The binder covers a patch of a helix-hairpin-helix domain-containing protein from Listeria, where helices and their adjoining loops present acidic side chains, greasy side chains and exposed backbone.

The target sequence is: MLTNLILLPGIGKKMVLMIIEIGIEEVADLWGRNPLVLYEDTCDMRGERMDPCVLYTYRCAVYVAETDVAEQVVE

The binder, a nanobody of 117 residues, starts as: DVQLVESGGGVVQPGGSLRLSCVASGYTSSIFAMGWYRQAPGKEREKVAHIVYNGNTYYADSAKGRFTISRDESKNTVYLQMNSLRPEDTAAYYCRAKIRGSGEEYWGQGTLVTVSS

In silico complex, binder last:
Amino acid sequence: MLTNLILLPGIGKKMVLMIIEIGIEEVADLWGRNPLVLYEDTCDMRGERMDPCVLYTYRCAVYVAETDVAEQVVE
Amino acid sequence: DVQLVESGGGVVQPGGSLRLSCVASGYTSSIFAMGWYRQAPGKEREKVAHIVYNGNTYYADSAKGRFTISRDESKNTVYLQMNSLRPEDTAAYYCRAKIRGSGEEYWGQGTLVTVSS
């Protein structure tokens, strides 16, 4: 399925691929998730400590997903 | 549902070895990572090691160089080879599986490891 993750502010194709790698396929899947846990999963998948900007990106992505605007972008 | 069954615990002398096994069954194709946690009496549960579905591994500092996590060809069974065991390794060891996407966790019932003279 095509993903609406690319519509999140500040998220490009490279970040979308990292998010999909941990099994998050669309913006709605981010609702209620812990950004630190998502960051740690990405680090585990990549086999290295990722730049802290990745954690900040997960924080923003979860925040946007938890607002009505982000959830309404799906489909 | 994912079910996890551990085995291989027991009593061993310091310096000895044990191999723990964890067999996953049910909807195992969605597992993101499998691994081992341990909890000694009166202490918080701590991660020991885990293996991600792509083969990457992680070890806690206390386990590095002594313990090896691996899995079989089916990827449904995960092992923890524990060498050079010390009394501080005495704990209940729990297998954990984390589901891809949802992050849902499944746990085994635990297997007891006792390291004593």

Residues are numbered sequentially along each chain, without an antibody numbering scheme. Every structure and binding outcome here is computed, not measured. Each trial edits the template, meaning the best binder so far, and is compared with it.

Trial 1 makes N56Q+G103A. In the binder's CDR2, N56 hydrogen-bonds to the backbone of target D44 and M45, while G103 in CDR3 grazes target R33. The variant may well bind far less tightly than the template, according to the prediction. No reliable pose emerges. A longer amide could overshoot its backbone partners, or alanine could restrict the loop, but the two effects cannot be separated.

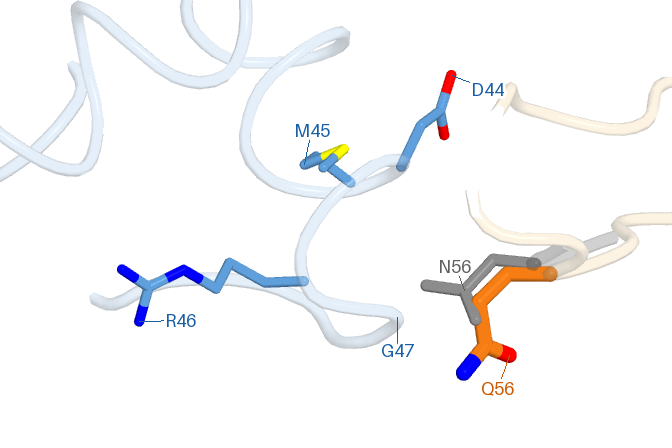
N56Q overlaid on the template's pose near target D44 to G47, with the old side chain gray, the new one orange and target residues blue. Here and below, any dashes link polar atoms that lie close in one sampled model; the text follows the consensus of the predictions, so the two can differ.

Trial 2 makes Y53S in CDR2, where the tyrosine hydrogen-bonds to the backbone of target E21 and rests against target M45. When this edit is introduced, predicted binding declines. The model cannot place the variant with confidence. Serine probably lacks the reach and surface to cover the methionine as the ring does.

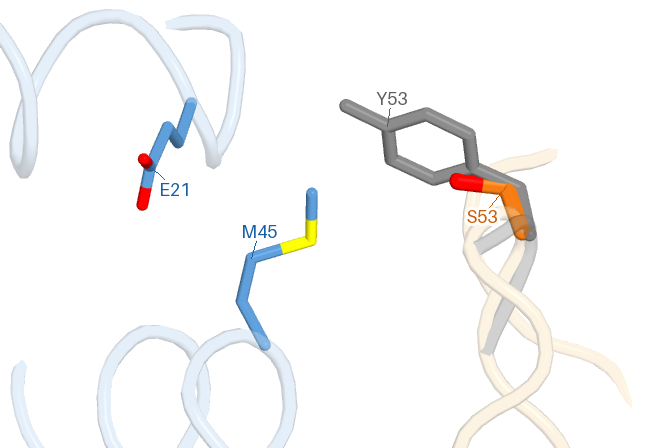
Y53S overlaid on the template's pose, with target E21 and M45.

Trial 3 combines Y53R+R100H. Besides the tyrosine, this replaces a CDR3 arginine that hydrogen-bonds to the backbone of target I20 and lies against target G23. The variant's predicted affinity decreases sharply, and its placement is uncertain. Losing either the ring or the arginine's long reach could be responsible.

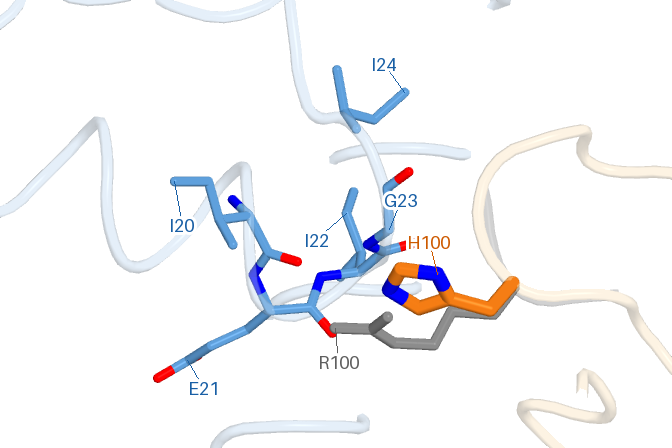
R100H overlaid on the template's pose, with target I20 to I24.

Trial 4 pairs Y53S+G103S, changing the ring on target M45 and the glycine near target R33. Relative to the template, the pair makes a poorer predicted binder. Again there is no dependable pose, and the second serine shows no sign of making up for the first.

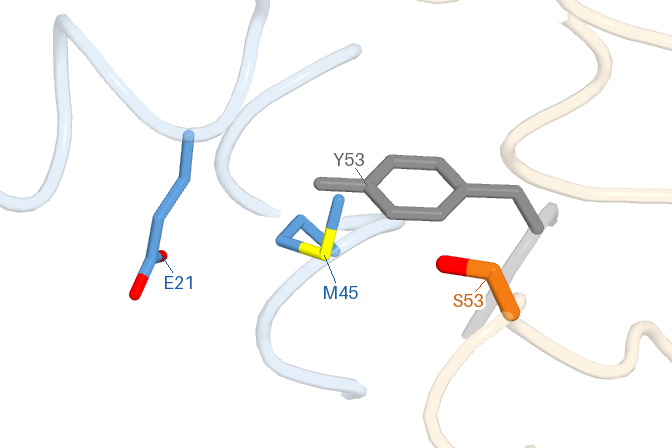
Y53S with target E21 and M45.

Trial 5 makes F32P+Y53W, changing the same tyrosine along with a CDR1 phenylalanine that lies against target I22, D41 and M45. The variant is predicted to be a much worse binder than the template, with no trustworthy pose. Proline removes a broad packing surface and constrains the backbone, while tryptophan may be too bulky, so either could be at fault.

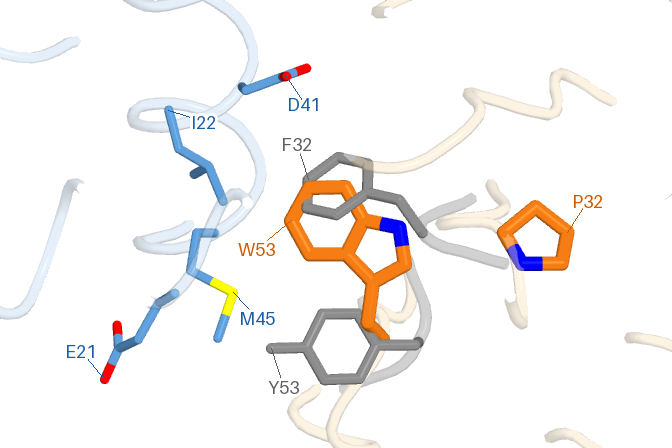
F32P+Y53W with target E21, I22, D41 and M45.

Trial 6 makes K98R in CDR3, where the lysine forms a salt bridge with target D41. Taken alone, this edit is predicted to tighten binding, and the variant becomes the template. The arginine bridges to target E40, D41 and D44, and also lies against E40. The pose shifts, bringing binder A33 against target D44, while binder N54 and N56 each give up a hydrogen bond to the target backbone. Arginine's broad guanidinium group can engage several carboxylates at once, which probably suits this acidic helix better than lysine's single amine.

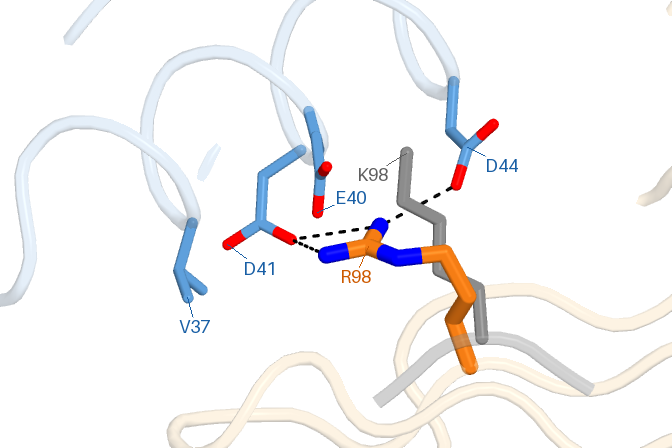
K98R with target V37, E40, D41 and D44, the old binder overlaid on the new pose.

Trial 7 makes S102V, at a CDR3 serine that only brushes target V37. With this edit, modelled binding declines steeply. Valine brushes the same residue, and binder Y53 loses a contact with target I22. These small changes do not explain so large a drop.

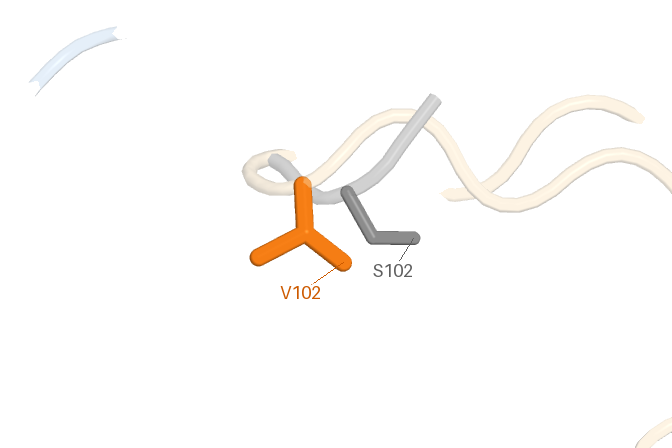
S102V, with no target residue close enough to draw.

Trial 8 makes A33S in CDR1, where the alanine sits against target D44. The variant's predicted affinity increases, and the edit joins K98R in the template. Serine keeps the packing and adds a hydrogen bond to D44, although binder R96 loses its salt bridge to that residue. A small hydroxyl seems to give the carboxylate a partner without crowding it.

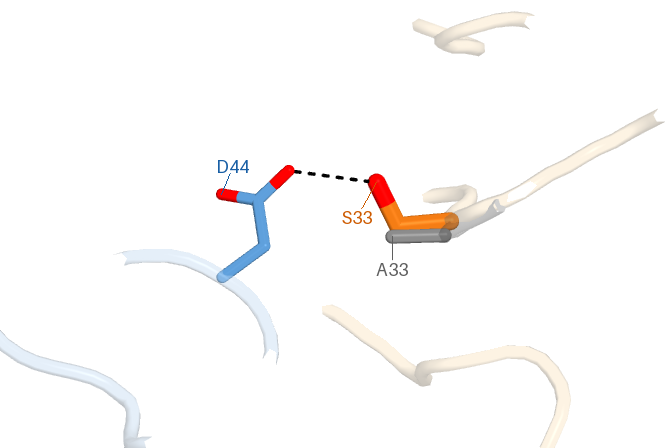
A33S with target D44.

Trial 9 tries S102V on the new template, where the serine still skims target V37. The edit makes the binder much poorer in the prediction. Valine has no lasting target contact, and gains elsewhere, including the return of binder R96's salt bridge to target D44, leave the result unexplained. The branched side chain may disturb the shape of CDR3.

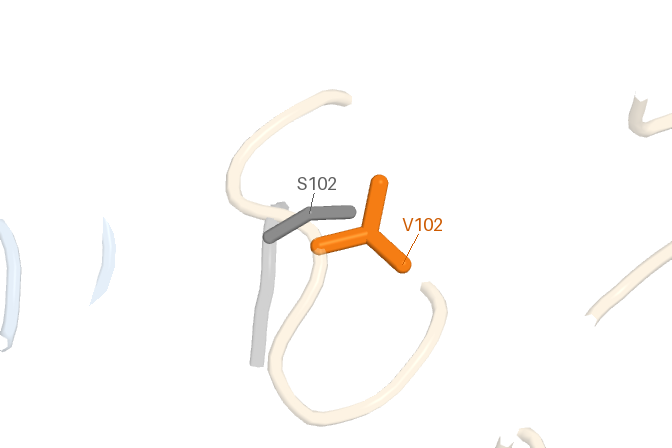
S102V, with no target residue in drawing range.

Trial 10 returns to Y53S, with the tyrosine still touching target E21 and M45. The variant is predicted to be a far worse binder than the template, and no convincing pose is found. The improved contacts along the acidic helix apparently cannot substitute for the ring.

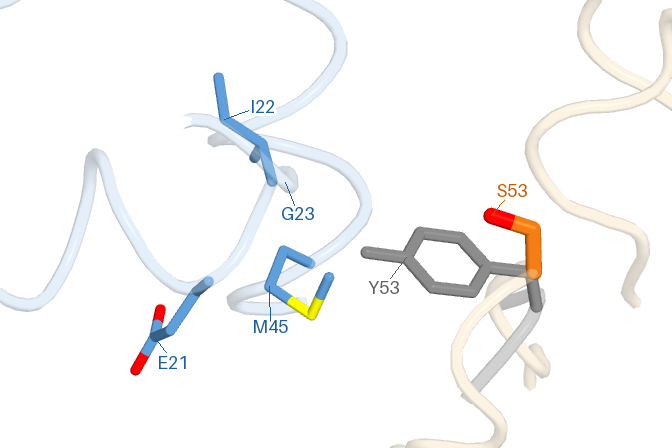
Y53S with target E21, I22, G23 and M45.

Trial 11 makes G101L, at a CDR3 glycine in glancing contact with target R33 and V37. Taken alone, the variant is expected to bind much less tightly. Leucine does settle against target R33, so added contact is no guarantee of benefit. The loop may need glycine's backbone freedom.

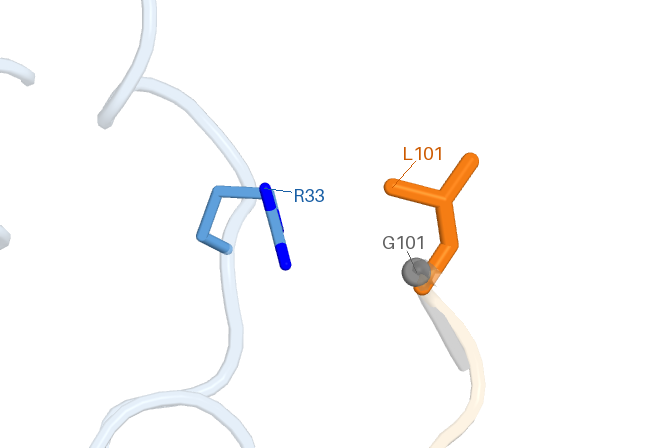
G101L with target R33.

Trial 12 combines F32R+G101L, replacing that glycine and the phenylalanine that now rests on target I22, D41 and D44. When both are introduced, predicted binding falls heavily, and the pose cannot be assigned reliably. Arginine might seem suited to the nearby acids, but it does not rescue the leucine variant. Its own effect is unresolved, since G101L is already costly alone.

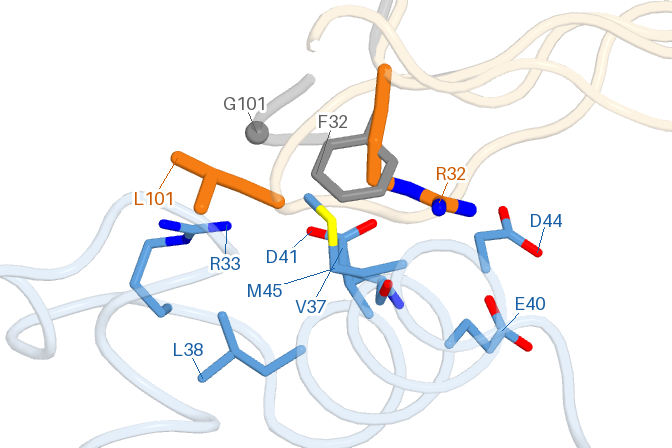
F32R+G101L overlaid on the template's pose, with target R33, V37, E40, D41, D44 and M45.

Trial 13 makes I99R, at a CDR3 isoleucine with no persistent target contact. The variant's computed affinity decreases greatly. Arginine finds no steady partner on the target either. Binder F32 and S33 stop packing against target D44, and binder Y58 loses its hydrogen bond to the backbone of target M45, though other contacts form. The isoleucine may support the binding loops indirectly.

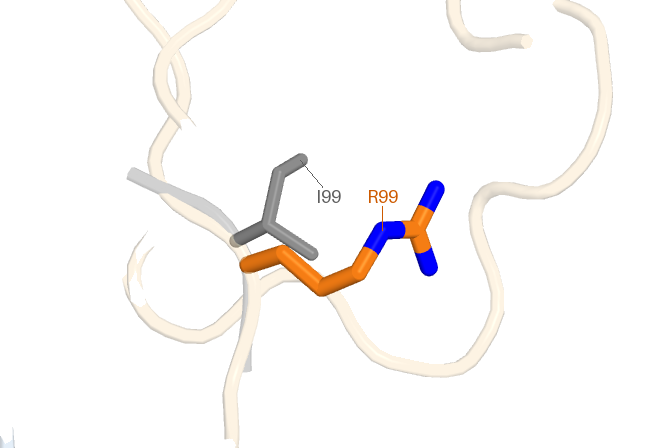
I99R, with no target residue near enough to show.

Trial 14 makes S33W, replacing the binder serine that nestles against target D44 and hydrogen-bonds to it. Relative to the template, this gives a much poorer predicted binder. Tryptophan loses both interactions and merely grazes target D41, while neighboring contacts rearrange. A site that accepts alanine and serine probably has no room for an indole.

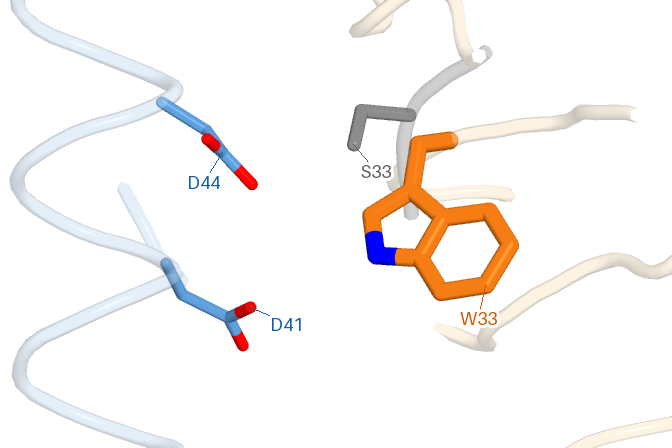
S33W with target D41 and D44.

Trial 15 makes Y58W in CDR2. The tyrosine hydrogen-bonds to the backbone of target M45 and lies across target M45, R46 and G47. The variant is modelled as a worse binder than the template. Tryptophan touches only G47 of these, packing against it and bonding to its backbone. Tyrosine's shape and hydroxyl seem to fit this helix end better.

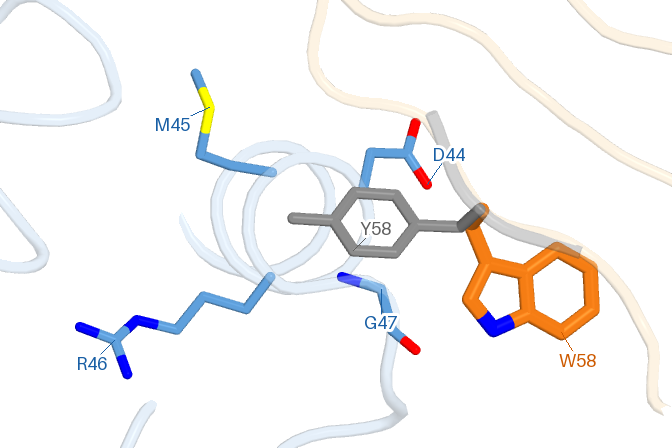
Y58W with target D44, M45, R46 and G47.

Trial 16 makes Y53F+T57A in CDR2. The tyrosine contacts the backbone of target E21 and the side chain of target M45, whereas the threonine has no regular target contact. Together, the edits may well tighten binding, the prediction indicates, and both enter the template. Phenylalanine stays on M45 without the hydrogen bond to E21, binder F32 also comes to rest on M45, and binder A57 stays clear of the target. This suggests that the ring matters more than the hydroxyl, but neither edit can be credited alone.

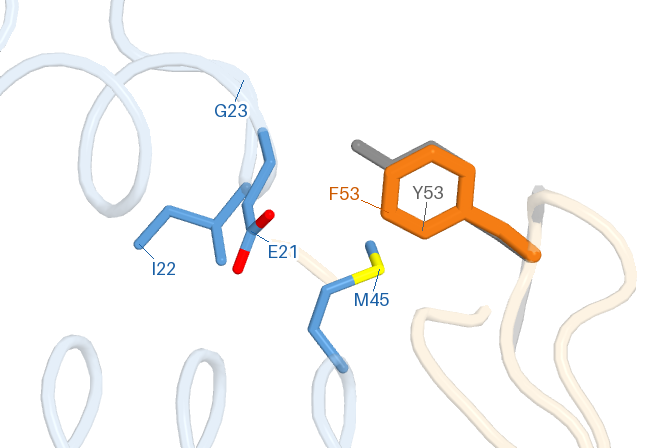
Y53F with target E21, I22, G23 and M45.

Trial 17 tries I99R on this template, where the isoleucine still makes no steady target contact. When it is introduced, predicted binding declines. Arginine again gains no partner, and the contacts offer no explanation.

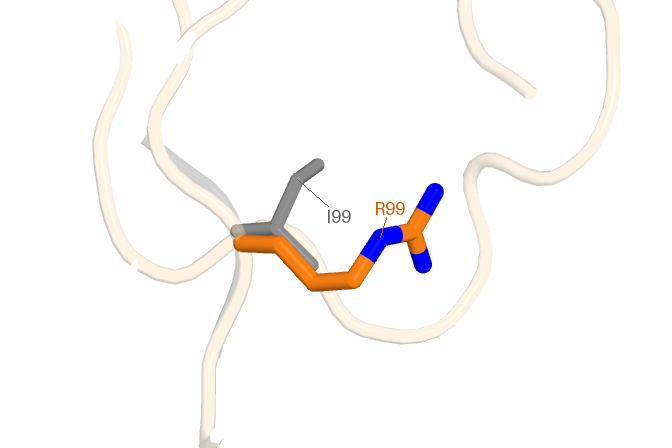
I99R, with no target residue close enough to draw.

Trial 18 revisits S102V, at the serine that lightly touches target V37. The variant's predicted affinity decreases substantially. Valine makes no stable target contact. Binder R98 gains a hydrogen bond to the backbone of target V37, but binder N54 and N56 lose their hold on target M45, perhaps because a change in CDR3 alters how the whole binder sits.

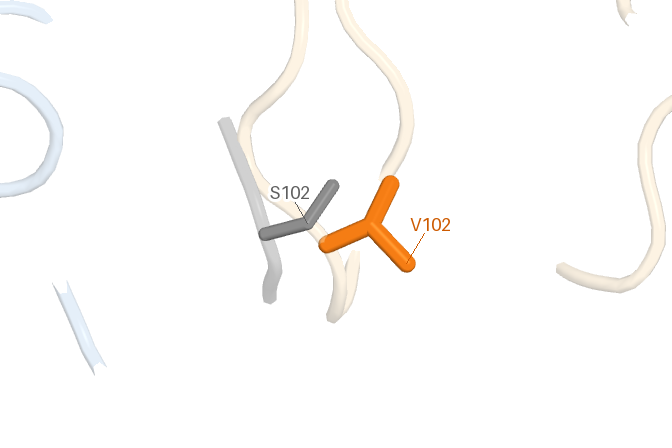
S102V with the old binder overlaid on the new pose and no target residue in range.

The best design overall carries A33S+Y53F+T57A+K98R. It is predicted to bind far better than the starting nanobody, and its interface is modelled with confidence.

Its sequence is: DVQLVESGGGVVQPGGSLRLSCVASGYTSSIFSMGWYRQAPGKEREKVAHIVFNGNAYYADSAKGRFTISRDESKNTVYLQMNSLRPEDTAAYYCRARIRGSGEEYWGQGTLVTVSS

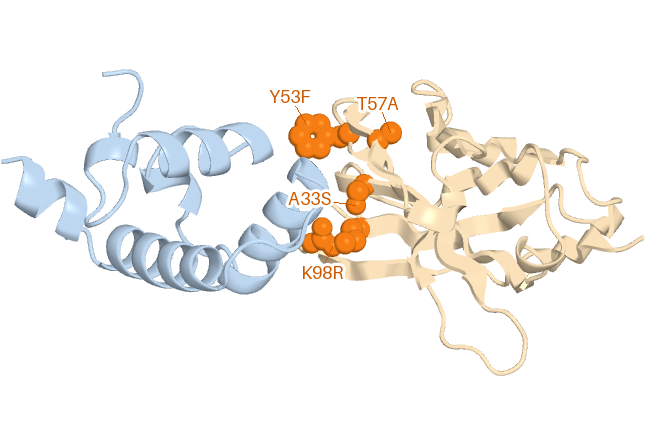
The final complex, with the target pale blue, the binder pale orange and side chains that differ from the start as orange spheres.

The predictions favor a binder that serves two neighboring features of this target. The acidic helix face, formed by target E40, D41 and D44, is best met by arginine at binder position 98 and a small hydrogen-bonding serine at 33, with binder H50 also holding D44. Target M45 is best covered by a cluster of binder residues: F32, V52, N54 and a six-membered aromatic ring at 53. Binder F32 also spans target I22, D41 and D44, while binder N56 and Y58 hydrogen-bond to the backbone of M45, with tyrosine preferred to tryptophan at 58.

The predictions disfavor shrinking binder position 53 to serine or crowding position 33 with tryptophan. They also favor keeping I99, G101 and S102 in CDR3, where arginine, leucine and valine, respectively, weaken modelled binding even though the original side chains have little direct contact with the target.